Q: The target is an IS200/IS605 family transposase from Bacteroidota, possibly just one domain of it.

Its sequence is: MAYLKIWIHAVWGTKNRQPILKPPILNTICTHIAGNAKDKGIYIDRINGHDDHVHVLMLLKADLSIAKQIQLLKGESAYWANKNNLINGVFEWSAQYFAASVSNDKVNLVRNYIDRQQTHHQRRTFQEEYQIFLKGIGYIEGDFS

The starting minibinder is: QFFFFKSERMLQLLEEFLAELEAILERAAEEGELSEEEREEIEMEMFEDMMDFAIDLFFAKEDEANQ

Backbone model:
Amino acid sequence: MAYLKIWIHAVWGTKNRQPILKPPILNTICTHIAGNAKDKGIYIDRINGHDDHVHVLMLLKADLSIAKQIQLLKGESAYWANKNNLINGVFEWSAQYFAASVSNDKVNLVRNYIDRQQTHHQRRTFQEEYQIFLKGIGYIEGDFS
Amino acid sequence: QFFFFKSERMLQLLEEFLAELEAILERAAEEGELSEEEREEIEMEMFEDMMDFAIDLFFAKEDEANQ
């Protein structure tokens, strides 16, 4: 019996980058993917996205390839979405995906990145960027005193 | 000419990523001691820029392949 702990950050888009995942559809499809993954013994730590793509942080099962594990999630969720008429028209994922392993000490950074996907495509306000700049150079005196 | 447009998009993404990384590193190098919180924020910013670049590049290549 092998103990395997390989973290995967996977990303895939909708076919032709169609923006079919606008709220509330995004939450519905992400919740379904998470539930189906649990039924298959696939641990998903985070799933989120935006209008035309999703991000998944998950553990790789010992008996699956990365390609097969991702295909199990994409295939079933597209089938389910079409069977339940989740959108007007045909729900399709793109055939391609991005996947990268995540070292244990970077897992929390990926969690935060995935959690921010709804706001990540917006520019930070000037005040937020200015505060980050000041903190990065070690000058915070005026704002915290 | 048609393929120049796609190559220019990928080069622009690379240039933007490198410029953002350089700016972050210059800011960090200008200070002597950084607090734990400051180091964590710089690491987070660099990590997010790297992830944005990787994923933007993936989608740019996917878009080109679907042409």

Where do they meet?

A: Binder helix 2 lies across target strand residues V11, H53 and F98 and helical residues L109, Y113 and H120. All structures and binding effects here are computed, not measured.

Q: In helix 2, binder M44 rests against target L109. Is the M44Q variant a stronger binder?

A: Yes, it is predicted to be stronger, and becomes the reference, the design that replacements build on. In a shifted pose, glutamine keeps that contact and hydrogen-bonds to target N112 and the L109 backbone, which probably explains the gain.

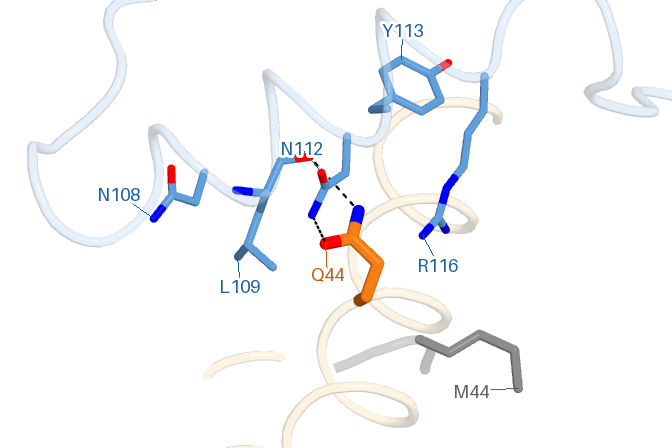
M44Q near target L109 and N112, with the old side chain gray, the new one orange and target residues blue. Each close-up shows one of several predicted models, with close polar atoms joined by dashes; a bond that most other predictions lack is treated as absent in the text.

Q: In the same helix, D52 hydrogen-bonds to target Y113 and H120 but sits near like-charged E129. Will D52V bind worse?

A: Yes, worse, by prediction. Valine only grazes target Y113, so losing the hydrogen bonds apparently outweighs any relief from repulsion.

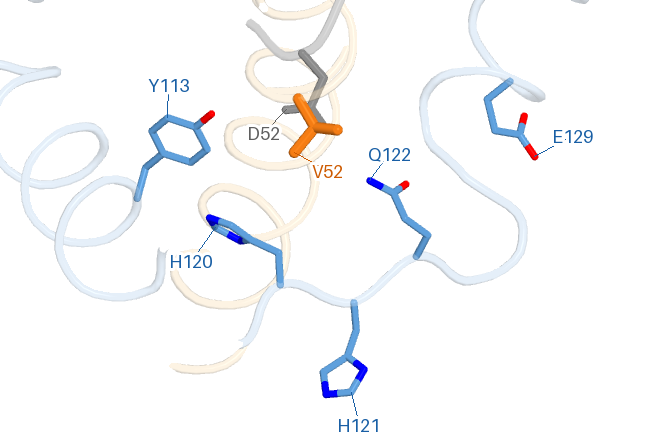
D52V near target Y113, H120 and E129.

Q: Binder E20, in helix 1, has no stable contact. Does E20I improve binding?

A: No, it is computed to be roughly neutral. Isoleucine reaches target F133, but this hydrophobic contact seems to add little. The reference stays.

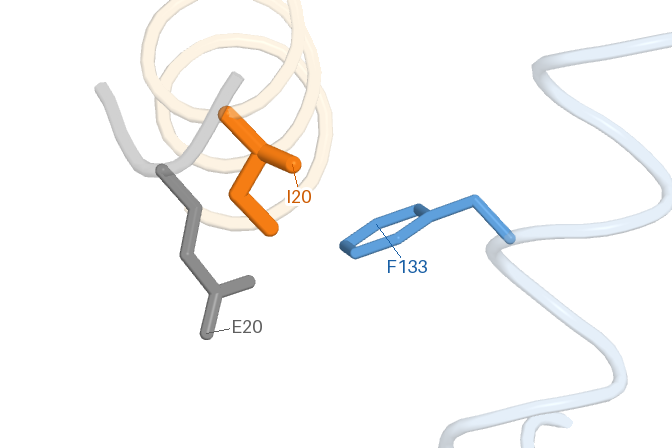
E20I near target F133.

Q: In that helix, L13 brushes target F133. Is L13V an improvement?

A: No; predicted binding is neither better nor worse. The shorter valine loses a contact that was probably marginal.

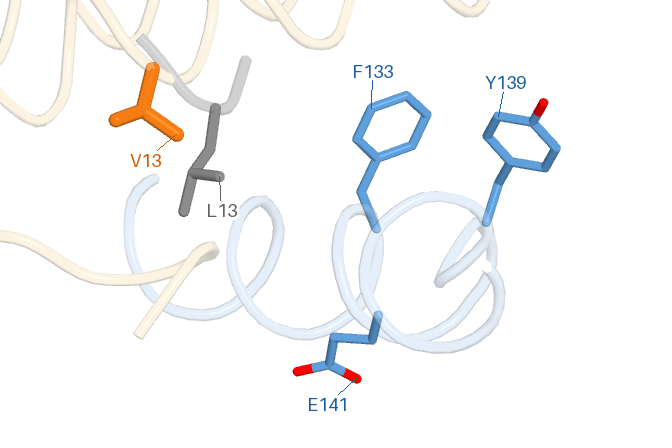
L13V near target F133.

Q: Binder Q44 hydrogen-bonds to target L109 and N112. Is Q44D a stronger binder?

A: No, it is expected to bind about as well. Aspartate trades those bonds for a possibly compensating salt bridge to target K106, which binder E22 gives up. The reference keeps glutamine.

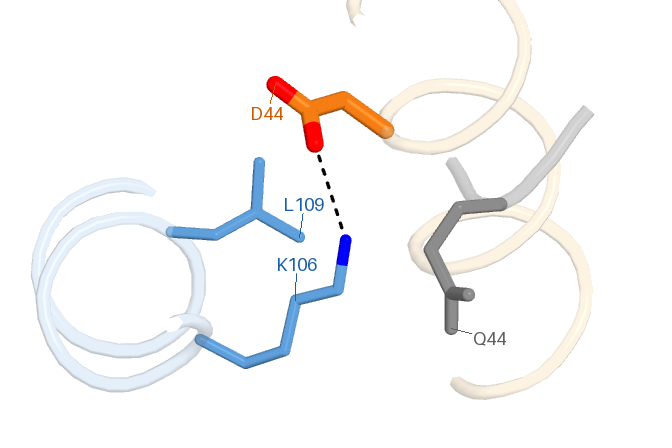
Q44D near target K106 and L109.

Q: Binder I55, in helix 2, nestles against target V11 and F98. Will I55F bind worse?

A: Yes, far worse in the prediction. Phenylalanine keeps only target V11, and as the pose moves, binder M51 and F58 lose target F98 and Q96 respectively. The ring is probably too bulky.

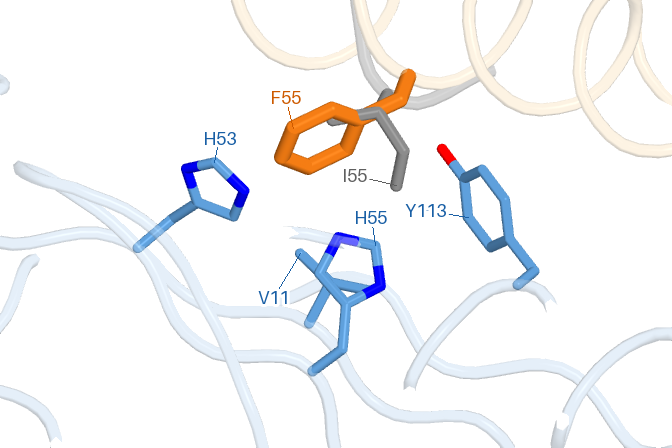
I55F near target V11, H53 and H55.

Q: In helix 2, F47 contacts target L109 and V110, while binder E62 hydrogen-bonds to target S94 and touches Q96. Does F47Y+E62H improve binding?

A: No, it makes predicted binding worse. The packing survives, but the hydrogen bond goes. That loss or tyrosine's added hydroxyl could be responsible.

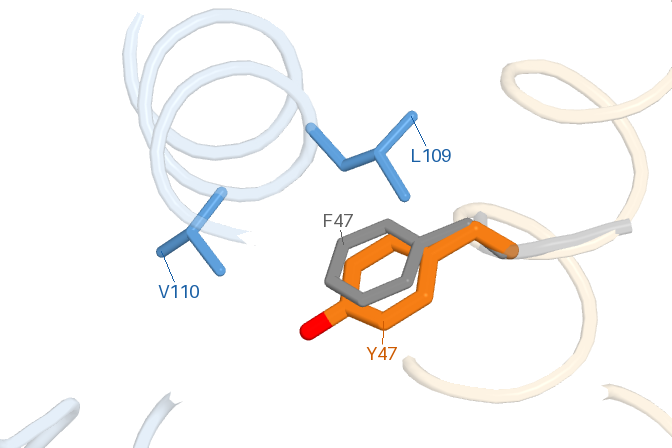
F47Y near target L109 and V110.

Q: Is Q44S an improvement on the glutamine bonded to target L109 and N112?

A: No, a predicted regression. Serine just skims target L109 and seems too short to make glutamine's hydrogen bonds.

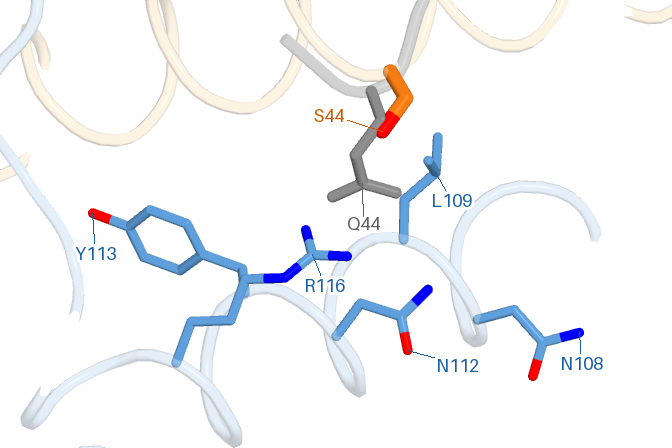
Q44S near target L109 and N112.

Q: Q44T+F53L replaces that glutamine and a helix 2 ring lying against target F126 and Y130. Is this design stronger?

A: No, it is modelled as weaker. Threonine touches target L109 without hydrogen bonds, and leucine leaves the aromatic pair, only brushing target Q131. Either loss could matter.

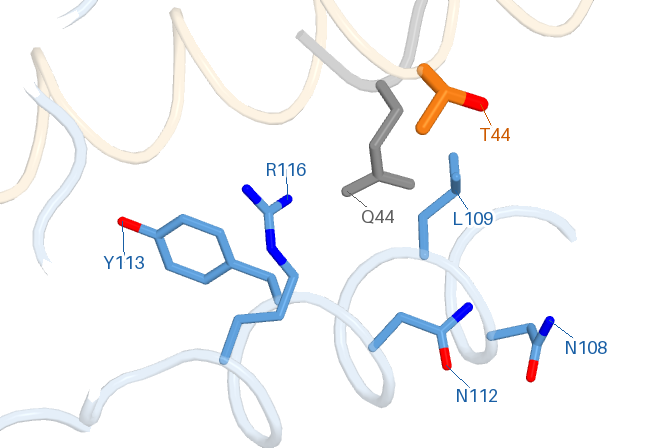
Q44T near target L109 and N112.

Q: Binder loop residue L34 has no stable contact, while I55 meets target V11 and F98. Will L34P+I55P bind worse?

A: Yes, far worse by prediction, with no reliable placement on the target. Proline at 55 plausibly disrupts helix 2, though the loop replacement may contribute.

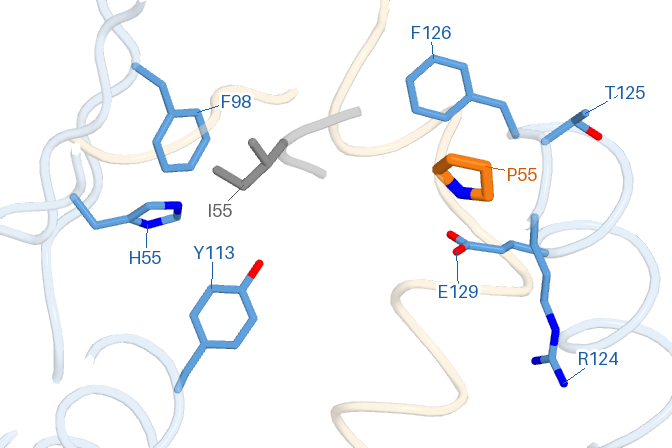
I55P laid onto the reference pose, near target H55, F98 and Y113.

Q: M51F+I55Q replaces that isoleucine and a helix 2 methionine touching target F98 and Y113. Does it improve binding?

A: No, it makes computed binding far worse. Phenylalanine meets target H9 and Y113, and glutamine hydrogen-bonds to target H53 and H55. Both lose target F98, suggesting the new bonds cannot replace the hydrophobic fit.

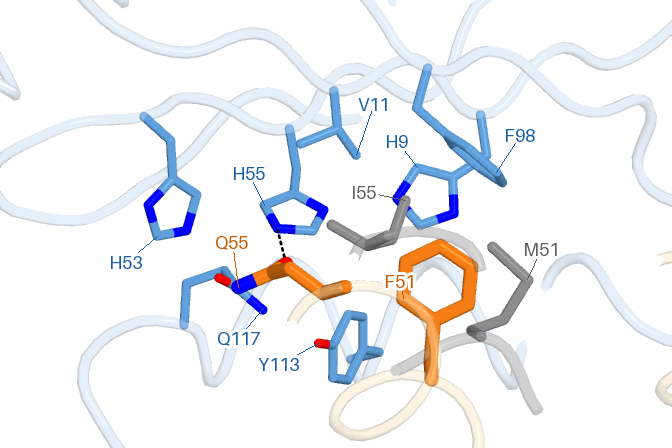
M51F+I55Q near target H9, H53, H55 and F98.

Q: In helix 1, L14 leans on target F133. Is L14Y an improvement?

A: No; expected binding is neither better nor worse. Tyrosine keeps the same contact, so either side chain seems adequate.

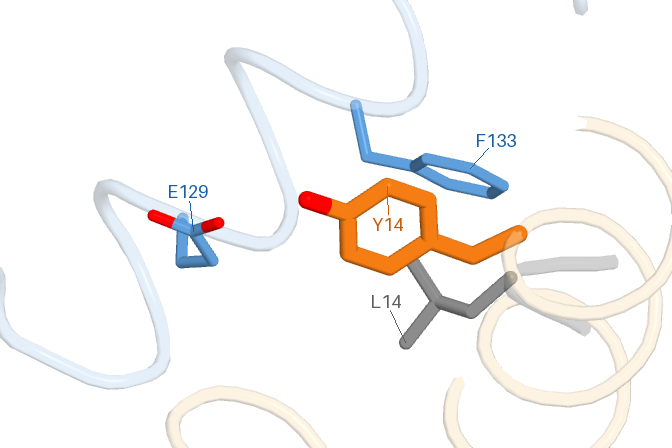
L14Y near target E129 and F133.

Q: Neither binder F5, in a loop, nor L57, in helix 2, has a lasting target contact. Is F5D+L57Y stronger?

A: No, it is predicted to be far weaker. Neither new residue engages the target, yet the pose moves: binder F58 loses target Q96, and binder F59 loses target G13 and H53. The contacts do not explain that movement.

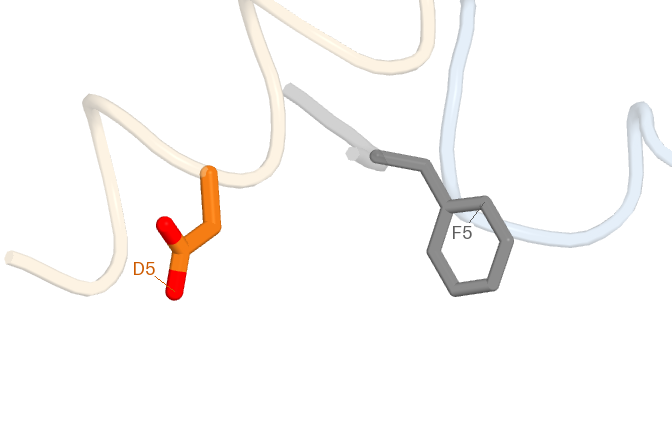
F5D, with no target residue close enough to draw.

Q: In helix 2, D49 grazes target E129, and binder I55 meets target V11 and F98. Will D49N+I55T bind worse?

A: No, about equally, by prediction. Asparagine has no stable contact, and threonine lightly touches target V11, H55 and Y113. Its compact, isoleucine-like branching may help, as may new salt bridges from binder D52 and D56 to target R124.

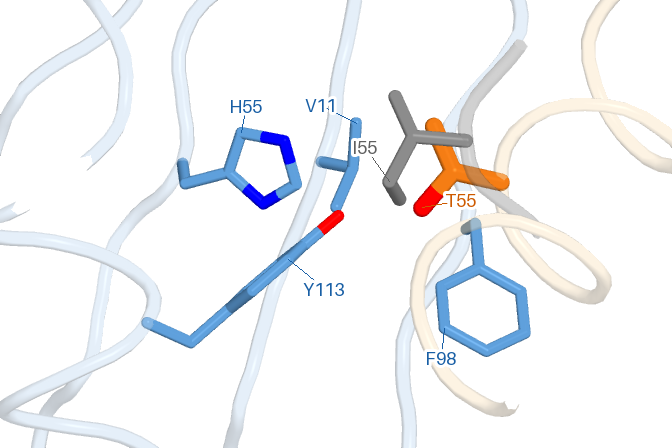
I55T near target V11, H55 and Y113.

Q: Q44R+D52F replaces the residues hydrogen-bonded to target L109, N112, Y113 and H120. Does it improve binding?

A: No, predicted binding is far worse, and no dependable pose emerges. Exchanging both polar anchors for larger side chains is a likely cause.

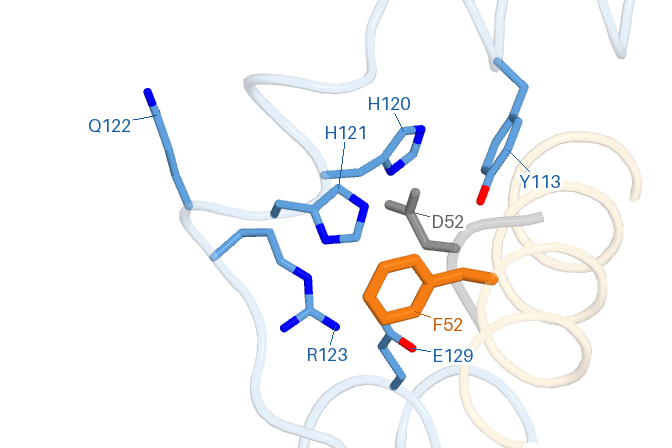
D52F near target Y113 and H120.

Q: In helix 2, D56 skims target F126. Is D56Q an improvement?

A: No; modelled binding is about level. Glutamine skims target R123 instead, suggesting a peripheral position.

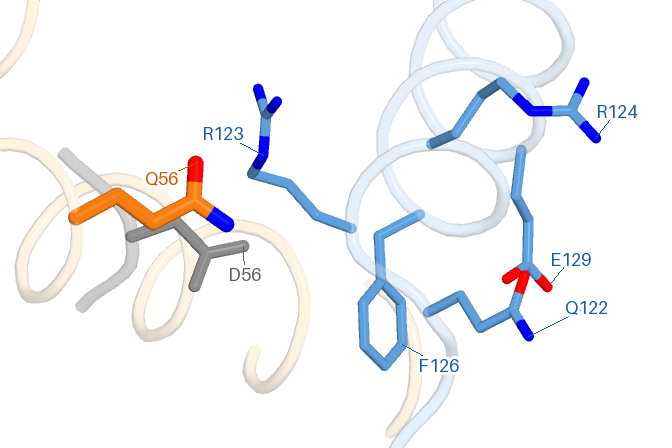
D56Q near target R123 and F126.

Q: Binder loop residue F2 has no stable contact, and M10 in helix 1 brushes target Y130. Is F2H+M10Q stronger?

A: No, it is expected to bind about as well. Neither new residue holds the target, and there was probably little to lose.

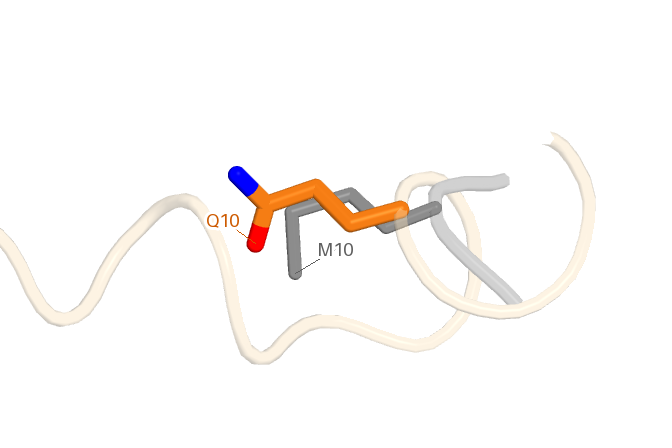
M10Q, with no target residue close enough to draw.

Q: In helix 2, E48 touches target Y113 and forms a salt bridge with R116, while binder D49 grazes target E129. Will E48D+D49F bind worse?

A: No, better, by prediction, and this design becomes the reference. Aspartate keeps glutamate's contacts, phenylalanine settles against target E129 and F133, and binder I24 gains target I140. Swapping an acid near another acid for a packing ring probably helps, though neither replacement is tested alone.

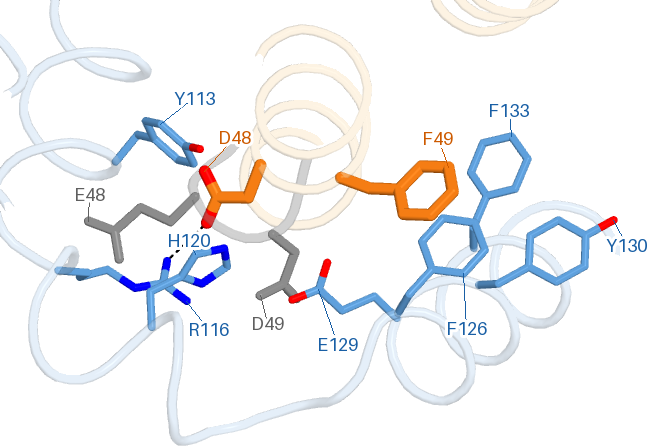
E48D+D49F near target Y113, R116, E129 and F133.

Q: Binder F47 contacts target L109 and V110, and A54 in the same helix just reaches target F98. Does F47L+A54L improve binding?

A: No, it makes predicted binding far worse, with no trustworthy pose. Lost aromatic packing at 47 or crowding at 54 could be the cause.

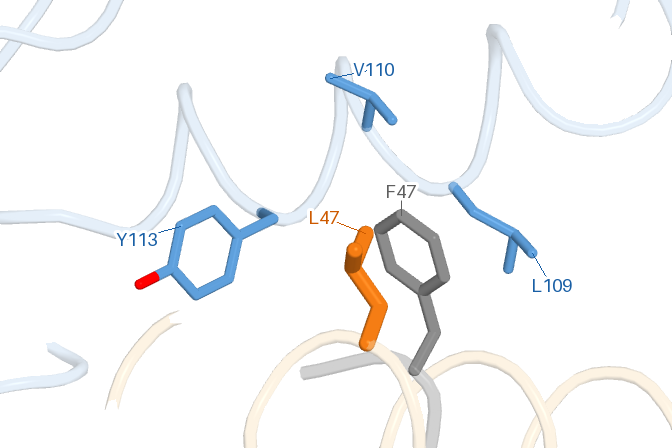
F47L near target L109, V110 and Y113.

Q: Which design is best overall?

A: M44Q+E48D+D49F, predicted to bind far better than the start, with a confidently modelled interface.

Its sequence is: QFFFFKSERMLQLLEEFLAELEAILERAAEEGELSEEEREEIEQEMFDFMMDFAIDLFFAKEDEANQ

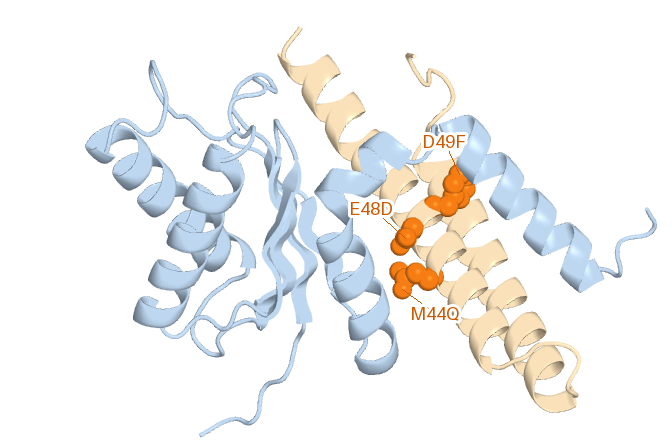
The final complex, target pale blue and binder pale orange, with M44Q+E48D+D49F as orange spheres.

Q: What does this target want from a binder?

A: The predictions favor an interface carried by helix 2. Its hydrophobic face puts binder F47 against target L109 and V110, and binder M51, I55, F58 and F59 across the patch around target V11, F98 and Y113. Position 55 seems to need a compact, branched side chain.

Around that face, they favor glutamine at 44 for target L109 and N112, aspartate at 52 for target Y113 and H120, and aspartate at 48 together with phenylalanine at 49, reaching target R116 and F133. Aspartate is also tolerated at 44, and the helix 1 replacements make little difference.

They disfavor serine at 44, valine at 52 and phenylalanine at 55. Paired replacements suggest, less certainly, avoiding proline or glutamine at 55, changes to F47 and extra bulk at 54. Even positions without target contacts cannot be assumed free to change.